The target is a bacterial transcriptional regulator.

Target sequence: MSIRCEVTIRLDKCALFFKALSDETRRKIIELLKKQEMCVSEIVDNFSMAQPSITHHLSILKNAGLVDCKKVGKQVYYFVDCCCLEDCCKEIMKRFEVNL

Starting antibody Fv, with heavy chain (HC) and light chain (LC) each numbered sequentially: VH: DVQLQESGPSLVKPSQTLSLTCSVTGDSVTSKLWSWIRKFPGNRLEYMGYVNAFGDLGYNPSLKSRISITRDTSKNQYYLDLNSVTTEDTATYYCANRPMSYWGQGTLVTVSA VL: DIVLTQSPATLSVTPGNSVSLSCRASQSIMKELHWYQQKSHESPRLLIKYASELESGIPSRFSGSGSGTDFTLSINSVETEDFGMYFCQQSYKPPWTFGGGTKLEIK

This is the structural model for those sequences.
């Protein structure tokens, strides 16, 4: 197994995105949020885990720039914010010469 | 508005399989975590299991080898199968979402020879 | 399994008075505790979710409090329509479990 170090700096943001998406729960959260914006309790209602576990996953997604939140009244709503994800995916496909 | 309706037999013989259907209207069976709950004579409630928006399943260990929950997205329904029933499975069966804001009306199932 | 113990088992009250119902968990469930009302021949109705969040359409005379192991449902100025069974339920750790219930009846 070899590790490619030559593009580490240029791919740091892409690596953060992919690390955040490596977890099955976080991918499922993204699937939910692609359909509609949700507050934490609404997200939790789709899983068998407690709210602190979901909040932790949301913070990871937010730190990676995959989701963001906004305050509506007393509630905080999360939504998908993947403006850079397409660019990261395109750059990876370009570097490995993958055509789709 | 979301509505849930249970359907199935009201009488089942011991050792048979209890099969119930929950019909969901006003929402998609793929949009929420959907549950089966039962209430025994004497007002004891038991959470039986769920199917969530992703098709993941969770079962109460007390029912482990006897319970099966499935869904049919084209009919917008989800199902309960409880194998090898005994008279102790006599209860009112409910379908509900999480955190159970919506409940079906309940269906009494009696297990009797 | 997480055991929820509700007390008292039966509570007799004159309409207009206030009451508190207790639910105690066998281990910390943080705020993952929900309250339901069930009247005779009806399905359960969600009153309070996540210990203290009032469900939409539920009268403000209902309120919930607590965290960890000790939880309380309060009903200010009980009305005749409030009589029936009350159940707590935890969603912290599968299998999710219900309390044994408190019957609220007219004195």
């Amino acid at each position: 197994m070899s590790i490619r170090c030559e593009v580490t700096i240029r791919l740091d943001k892409c690596a953060l995105f992919f690390k955040a998406l490596s977890d099955e729960t976080r991918r499922k959260i993204i699937e939910l949020l692609k359909k509609q914006e949700m507050c934490v309790s609404e997200i939790v209602d789709n899983f068998s885990m407690a709210q602190p576990s979901i909040t932790h996953h949301l913070s990871i997604l937010k730190n990676a720039g995959l989701v963001d939140c906004k305050k509506v009244g007393k509630q905080v709503y999360y939504f998908v914010d993947c403006c850079c994800l397409e660019d990261c995916c395109k750059e990876i496909m370009k570097r490995f010469e993958v055509n789709l | 508005d979301v509505q849930l309706q249970e359907s199935g037999p009201s009488l089942v013989k011991p050792s048979q399989t209890l099969s119930l259907t929950c019909s969901v209207t006003g929402d998609s069976v793929t949009s929420k975590l959907w549950s089966w709950i039962r209430k025994f004579p004497g007002n004891r409630l038991e959470y039986m299991g769920y199917v969530n928006a992703f098709g993941d399943l969770g079962y109460n260990p007390s029912l482990k080898s006897r319970i099966s929950i499935t869904r049919d997205t084209s009919k917008n329904q989800y199902y309960l199968d409880l194998n090898s029933v005994t008279t102790e499975d006599t209860a009112t069966y409910y379908c509900a979402n999480r955190p159970m804001s919506y409940w079906g009306q309940g269906t009494l199932v009696t297990v009797s020879a | 399994d997480i055991v929820l113990t509700q007390s008292p088992a039966t509570l007799s009250v004159t309409p207009g008075n206030s009451v508190s119902l207790s639910c105690r968990a066998s281990q910390s469930i943080m705020k993952e505790l929900h309250w339901y009302q069930q009247k005779s021949h009806e399905s359960p109705r969600l009153l309070i979710k996540y210990a203290s969040e009032l469900e939409s359409g539920i009268p403000s005379r209902f309120s919930g409090s607590g965290s960890g192991t000790d939880f309380t449902l309060s009903i200010n100025s009980v009305e005749t329509e409030d009589f029936g069974m009350y159940f707590c339920q935890q969603s912290y750790k599968p299998p999710w479990t219900f309390g044994g219930g408190t019957k609220l009846e007219i004195k």

All structures and binding effects here are computed rather than measured, and experiments might show otherwise.

## Mutant 1: HC Y50P

In the HC Y50P mutant, the binder's predicted hold on the target is essentially unchanged. HC Tyr50, in CDR-H2, rests against target Ser48 and hydrogen-bonds to it, whereas proline hardly reaches it. Among other shifts, HC Leu33 and HC Arg98 gain hydrogen bonds to the target backbone, while LC Tyr50 loses its bond to target Asp45. Gains and losses may cancel. The starting design remains the incumbent.

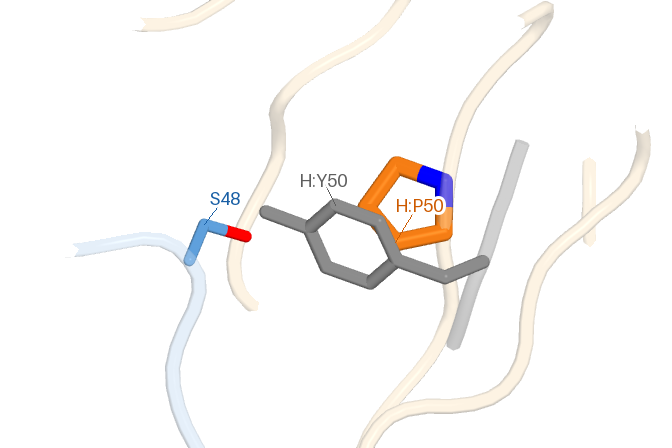
HC Y50P beside target Ser48, with the old side chain in gray, the new one in orange and the target in blue. Here and below, any dashes link polar atoms that lie close in one sampled model; the text follows the consensus of the predictions, so the two can differ.

## Mutant 2: LC Y50E

On this prediction, LC Y50E would make little difference to binding. The CDR-L2 tyrosine hydrogen-bonds to target Asp45; glutamate gives that up and only grazes target Gln51. HC Arg98 gains a bond to the backbone of target Met49, and LC Tyr92 leaves target Ala50. The tyrosine's hydrogen bond looks dispensable, but the swap is not kept.

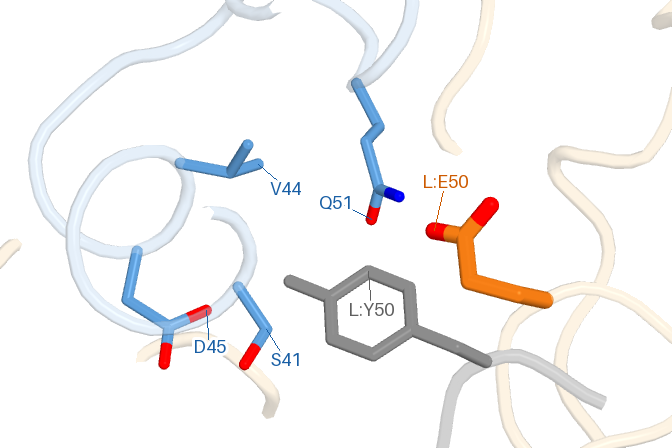
LC Y50E with target Ser41, Val44, Asp45 and Gln51.

## Mutant 3: HC R98F

The computed effect of HC R98F is reduced target engagement. HC Arg98, in CDR-H3, lies against target Asp45 and hydrogen-bonds to the backbone of target Val44 and Phe47, where a helix gives way to a loop. Arginine suits the carbonyls exposed at a helix end, and phenylalanine has no side-chain donor to offer them. That is a plausible cause, though the mutant cannot be placed reliably on the target. Arginine stays.

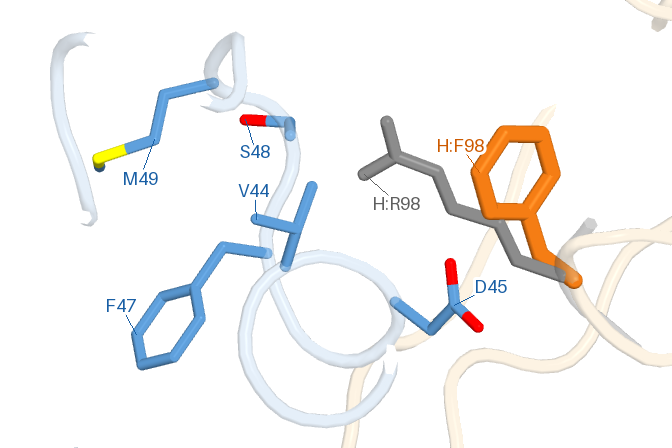
HC R98F laid onto the earlier design's pose, with target Val44, Asp45, Phe47, Ser48 and Met49.

## Mutant 4: HC L33F and HC Y50I

Judged against the incumbent, the mutant with HC L33F and HC Y50I has a looser modelled hold. HC Leu33, in CDR-H1, normally meets target Phe47, and HC Tyr50 meets target Ser48. No dependable arrangement emerges for their replacements. Since proline is tolerated at HC position 50, crowding by the new phenylalanine is a reasonable suspicion, but neither swap is isolated. Both are dropped.

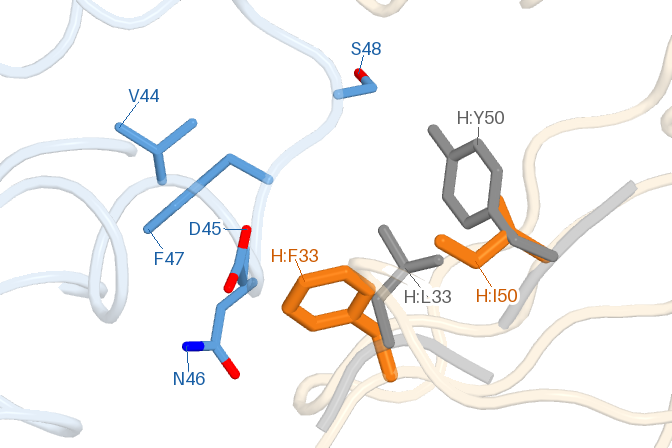
HC L33F and HC Y50I laid onto the earlier design's pose, with target Val44 through Ser48.

## Mutant 5: HC K32G and HC W34R

With HC K32G and HC W34R, predicted binding gets far better. Neither CDR-H1 position does much directly: HC Lys32 skims target Asn46, glycine skims target Asp45 and Asn46, and neither tryptophan nor arginine at HC position 34 keeps contact with the target.

The change shows nearby. HC Leu33 moves its packing from target Phe47 to Ser48 and forms a backbone-to-backbone hydrogen bond with target Asp45. HC Ala53 forms the same kind of bond with target Asn46. Meanwhile, LC Tyr50 loses its bond to target Asp45 and LC Tyr92 its packing against target Ala50. The swaps may reshape the loop so that the main chains can meet, though the credit cannot be divided. Both carry forward in the new incumbent.

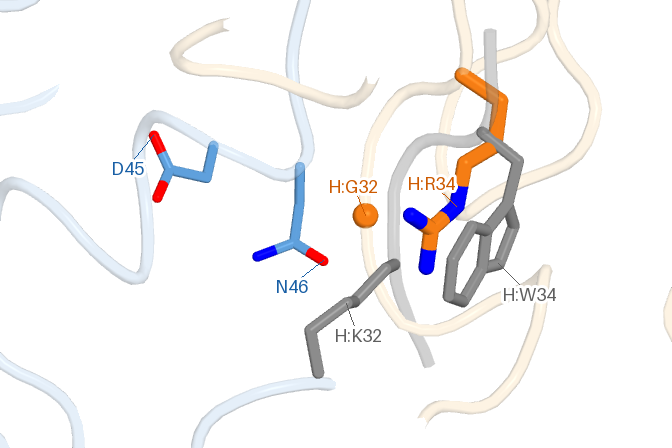
HC K32G and HC W34R with target Asp45 and Asn46.

## Mutant 6: HC G32D and HC D56Q

In the mutant carrying HC G32D and HC D56Q, the expected hold is far weaker. Aspartate replaces a glycine close to target Asp45, where it could bring crowding and charge repulsion. Glutamine removes the charge that HC Asp56, in CDR-H2, uses for a salt bridge to target Lys28. The modelled complex is too uncertain to confirm either explanation, and the incumbent stands.

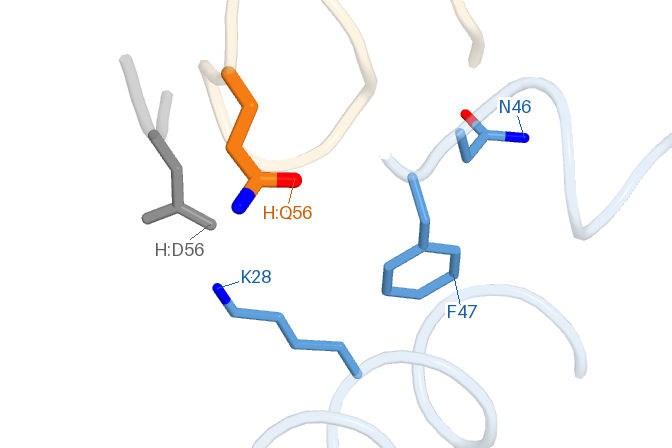
HC D56Q with target Lys28, Asn46 and Phe47.

## Mutant 7: HC G32K and LC M30S

On this prediction, HC G32K with LC M30S would make binding much weaker. The restored lysine only brushes target Asp45 and Asn46, as glycine does, but target Asn46 loses its backbone bond with HC Ala53 and its packing with HC Phe54. In CDR-L1, the short serine gives up the nonpolar contact between LC Met30 and target Pro52. This fits a role for glycine in loop shape, although the lost methionine could also be responsible. Neither swap is kept.

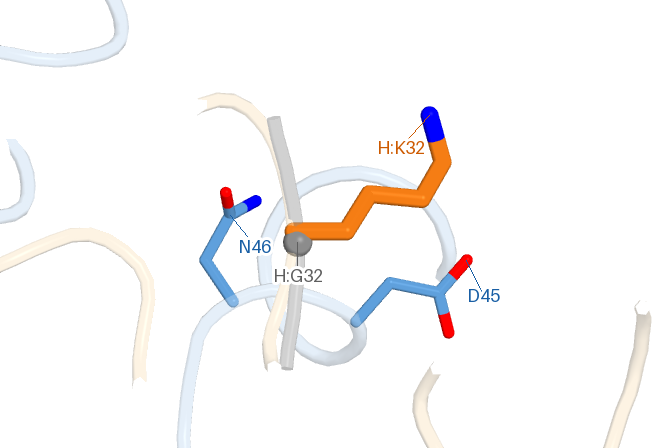
HC G32K with target Asp45 and Asn46.

## Mutant 8: HC Y50W and LC S91G

The computed effect of HC Y50W with LC S91G is sharply reduced engagement. Tryptophan still lies against target Ser48 but lacks tyrosine's hydrogen bond, and the CDR-L3 glycine loses serine's faint touch on target Ala50. Although LC Tyr92 regains target Ala50, HC Leu33 comes off target Ser48, and HC Ala53 and HC Phe54 lose their respective bond and packing with target Asn46. The larger ring may push its neighbours away, but its part is not isolated. The incumbent stays.

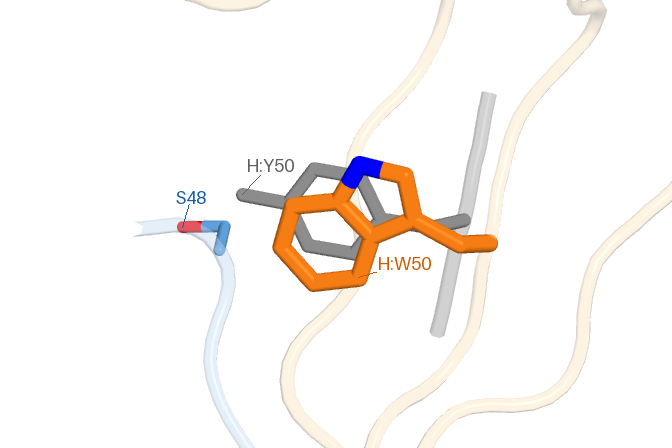
HC Y50W with target Ser48.

## Mutant 9: HC N52D

Judged against the incumbent, the HC N52D mutant's predicted hold is firmer. This CDR-H2 residue only grazes target Asn46 before and after, and nothing else shifts, so the contacts do not explain the gain. Aspartate adds negative charge at nearly the same size, which might favor the loop's conformation or longer-range electrostatics. The swap joins HC K32G and HC W34R in the incumbent.

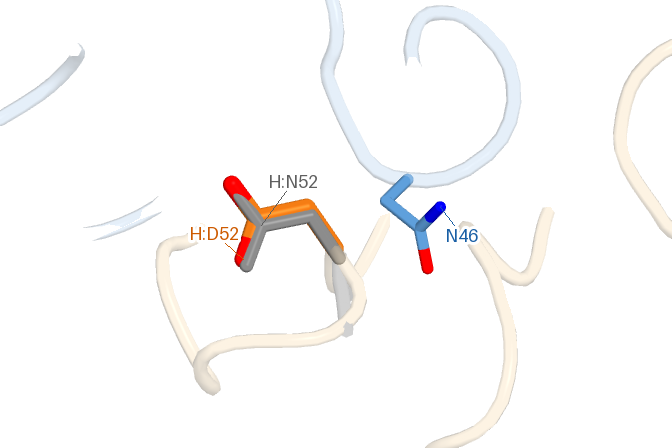
HC N52D with target Asn46.

## Mutant 10: HC G32N and LC E32S

With HC G32N and LC E32S, modelled binding gets worse. Asparagine keeps glycine's marginal contact with target Asp45 and Asn46. The visible loss is in CDR-L1, where LC Glu32 lies against target Ala50 and hydrogen-bonds to the backbone of target Gln51. Serine seems too short for that job and just reaches target Ala50, which LC Tyr92 now packs against. Losing glycine may cost something too. Both swaps are discarded.

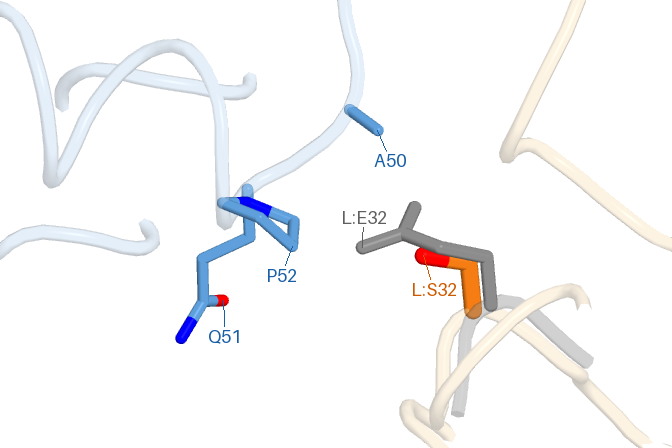
LC E32S with target Ala50, Gln51 and Pro52.

## Mutant 11: HC L57I

In the HC L57I mutant, the computed hold is about the same. Neither leucine nor isoleucine at this CDR-H2 position makes lasting contact with the target, so moving a branch along the side chain probably leaves the interface undisturbed. The incumbent keeps leucine.

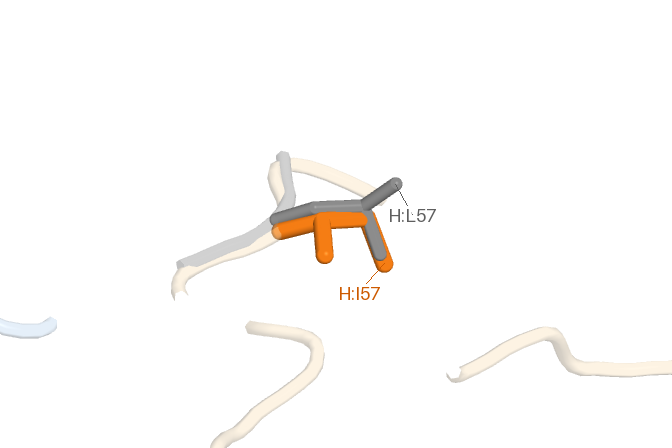
HC L57I, with no target residue close enough to be drawn.

## Mutant 12: LC K93E

On this prediction, LC K93E would leave binding much as it is. The swap reverses a charge in CDR-L3, but neither side chain consistently meets the target. Extra negative charge therefore does not appear to help everywhere on the binder. Lysine is retained.

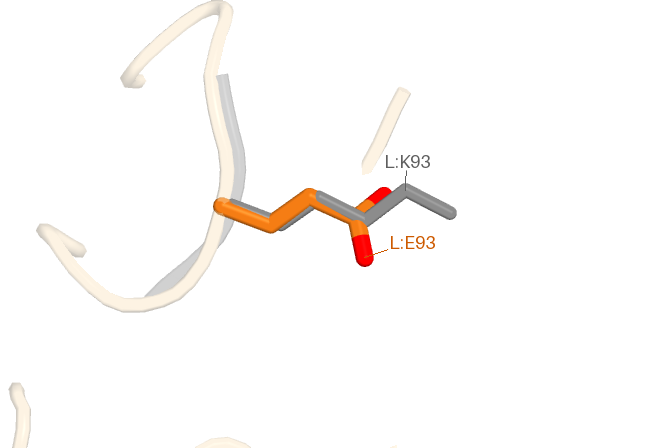
LC K93E, with no target residue within drawing range.

## Mutant 13: HC L33Y

The predicted effect of HC L33Y is greatly reduced engagement. HC Leu33 sits against target Ser48 while its backbone bonds to that of target Asp45. With tyrosine, no trustworthy placement is found. A large, rigid ring probably does not fit where the main chains approach so closely, a reading that also suits the earlier mutant containing HC L33F. Leucine stays.

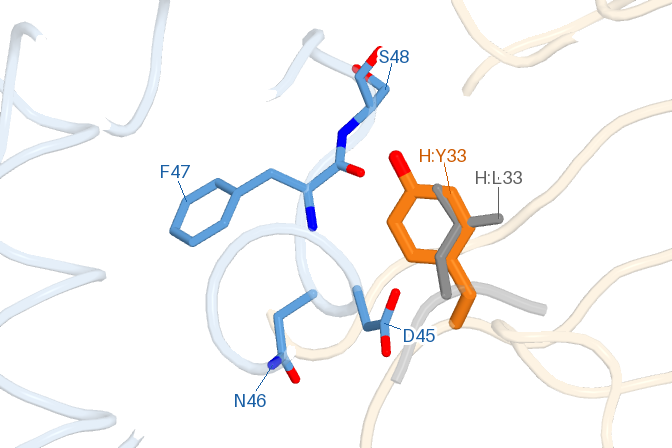
HC L33Y with target Asp45, Asn46, Phe47 and Ser48.

## Mutant 14: HC F54L

Against the incumbent, the HC F54L mutant's expected hold is far looser. The CDR-H2 phenylalanine fits against target Lys28, Leu32, Asn46 and Phe47. Leucine keeps target Lys28 and Phe47 but trades the others for target Glu24 and Thr25.

The wider interface shifts as well. HC Asp56 loses its salt bridge, HC Leu33 its bond to target Asp45, and HC Arg98 its bond to target Val44. New contacts, including hydrogen bonds from HC Thr30 to target Lys28 and HC Ser31 to target Lys35, do not compensate. The broad aromatic face seems to anchor the binder in a way leucine cannot, and the swap is dropped.

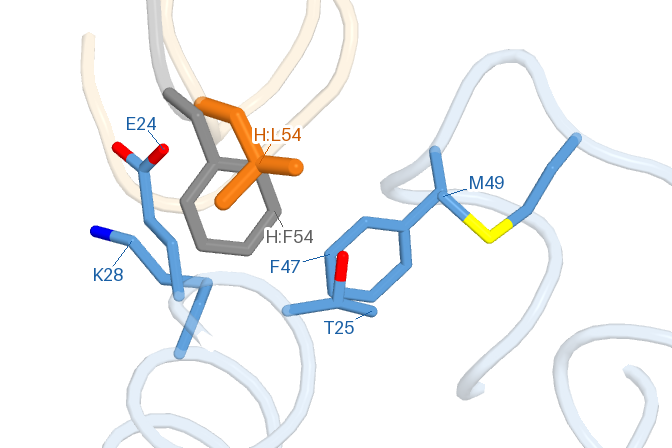
HC F54L, with the old binder laid onto the new pose, beside target Glu24, Thr25, Lys28, Phe47 and Met49.

## Mutant 15: HC A53I and HC D56A

With HC A53I and HC D56A, predicted binding gets much worse. HC Ala53 nestles against target Asn46, backbone bonded to backbone, where a branched isoleucine may lack room. Alanine at HC position 56 cannot form the salt bridge to target Lys28. The mutant's position on the target is unresolved, and the two effects cannot be separated. The incumbent stands.

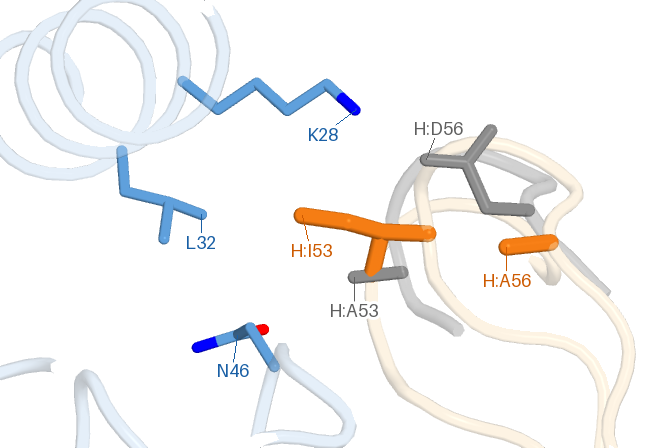
HC A53I and HC D56A with target Lys28, Leu32 and Asn46.

## Mutant 16: HC R98P

In the HC R98P mutant, the modelled hold is far weaker. The incumbent's arginine rests on target Asp45 and bonds to the backbone of target Val44, Phe47 and Met49. Proline, like phenylalanine earlier, cannot supply these bonds and yields no convincing complex. It also constrains the backbone, which may account for the larger penalty. Arginine is kept.

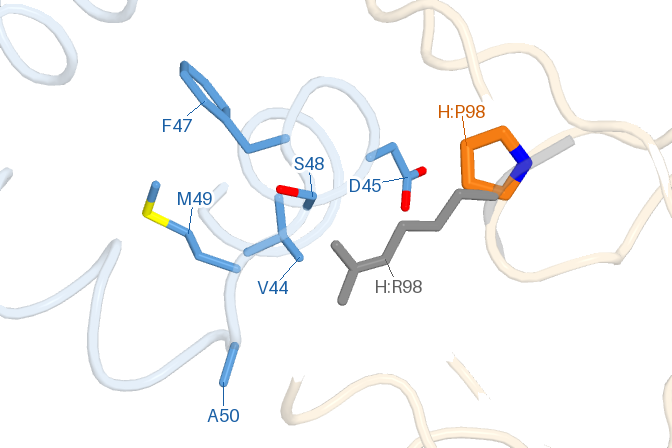
HC R98P with target Val44, Asp45 and Phe47 through Ala50.

## Mutant 17: HC S31V and HC D56S

On this prediction, HC S31V with HC D56S would leave binding about level. Valine in CDR-H1 skims target Asn46 just as serine does. At HC position 56, the salt bridge to target Lys28 fades to a slight touch, while elsewhere the backbone of HC Gly32 gains a hydrogen bond to target Asn46. Either the salt bridge is worth little or the new bond offsets its loss. Neither swap carries forward.

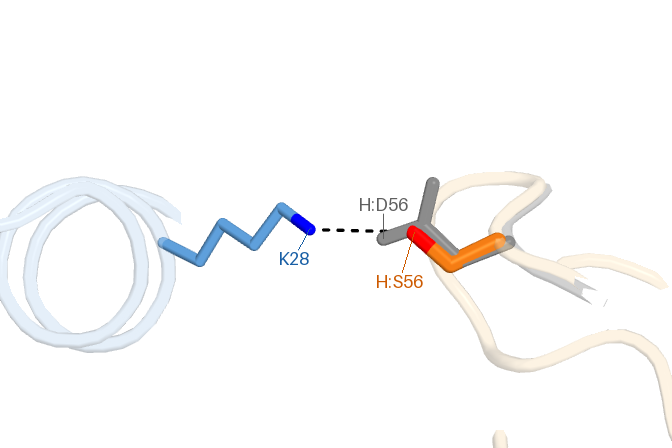
HC D56S with target Lys28.

## Mutant 18: HC D56W and LC Y92L

The computed effect of HC D56W with LC Y92L is reduced engagement. Tryptophan exchanges the salt bridge to target Lys28 for packing against target Glu24, while leucine in CDR-L3 grazes target Ala50 as tyrosine does. A bulky ring may suit this charged patch less well than a small polar group, though the LC swap could contribute. Both are set aside.

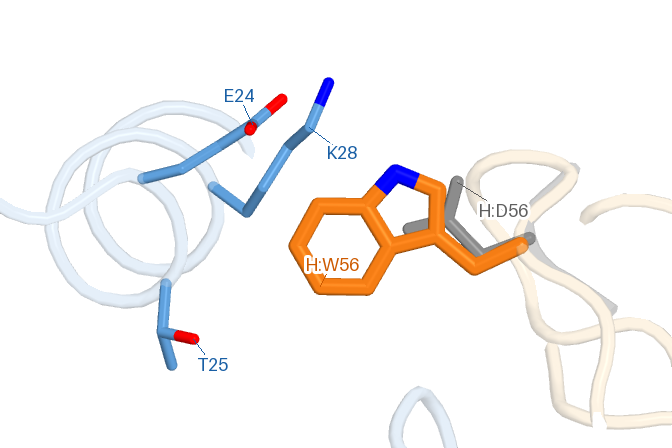
HC D56W with target Glu24, Thr25 and Lys28.

## Final design

The best design is mutant 9, carrying HC K32G, HC W34R and HC N52D. It is predicted to bind far better than the start, with moderate confidence in the modelled interface.

Final sequence: VH: DVQLQESGPSLVKPSQTLSLTCSVTGDSVTSGLRSWIRKFPGNRLEYMGYVDAFGDLGYNPSLKSRISITRDTSKNQYYLDLNSVTTEDTATYYCANRPMSYWGQGTLVTVSA VL: DIVLTQSPATLSVTPGNSVSLSCRASQSIMKELHWYQQKSHESPRLLIKYASELESGIPSRFSGSGSGTDFTLSINSVETEDFGMYFCQQSYKPPWTFGGGTKLEIK

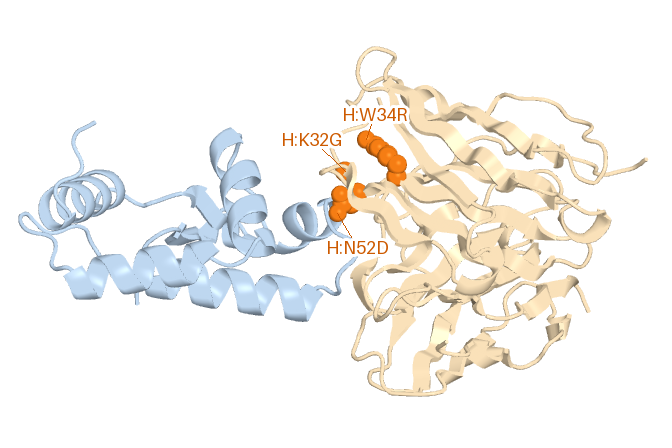
The whole final complex, with the target in pale blue, the binder in pale orange and the side chains that differ from the start as orange spheres.

## What this target wants

The predictions favor a binder that hydrogen-bonds to the target backbone from Val44 to Gln51 and covers the neighbouring patch of target Lys28, Leu32 and Phe47. Single swaps support a long hydrogen-bond donor at HC Arg98, an aromatic ring at HC Phe54 and a moderate aliphatic side chain at HC Leu33. Paired swaps suggest, less firmly, keeping HC Ala53 small, LC Met30 nonpolar and LC Glu32 long enough to reach the target backbone. HC Tyr50 and LC Trp96 pack around target Ser48, although the tyrosine's hydrogen bond appears replaceable, as does the HC Asp56 salt bridge.

The predicted gains come from positions with little direct contact: HC Gly32 together with HC Arg34, and HC Asp52. The predictions argue against replacing HC Arg98 with a side chain that cannot donate hydrogen bonds, shrinking HC Phe54 or placing an aromatic ring at HC position 33. More tentatively, they disfavor added bulk at HC positions 32, 50, 53 and 56.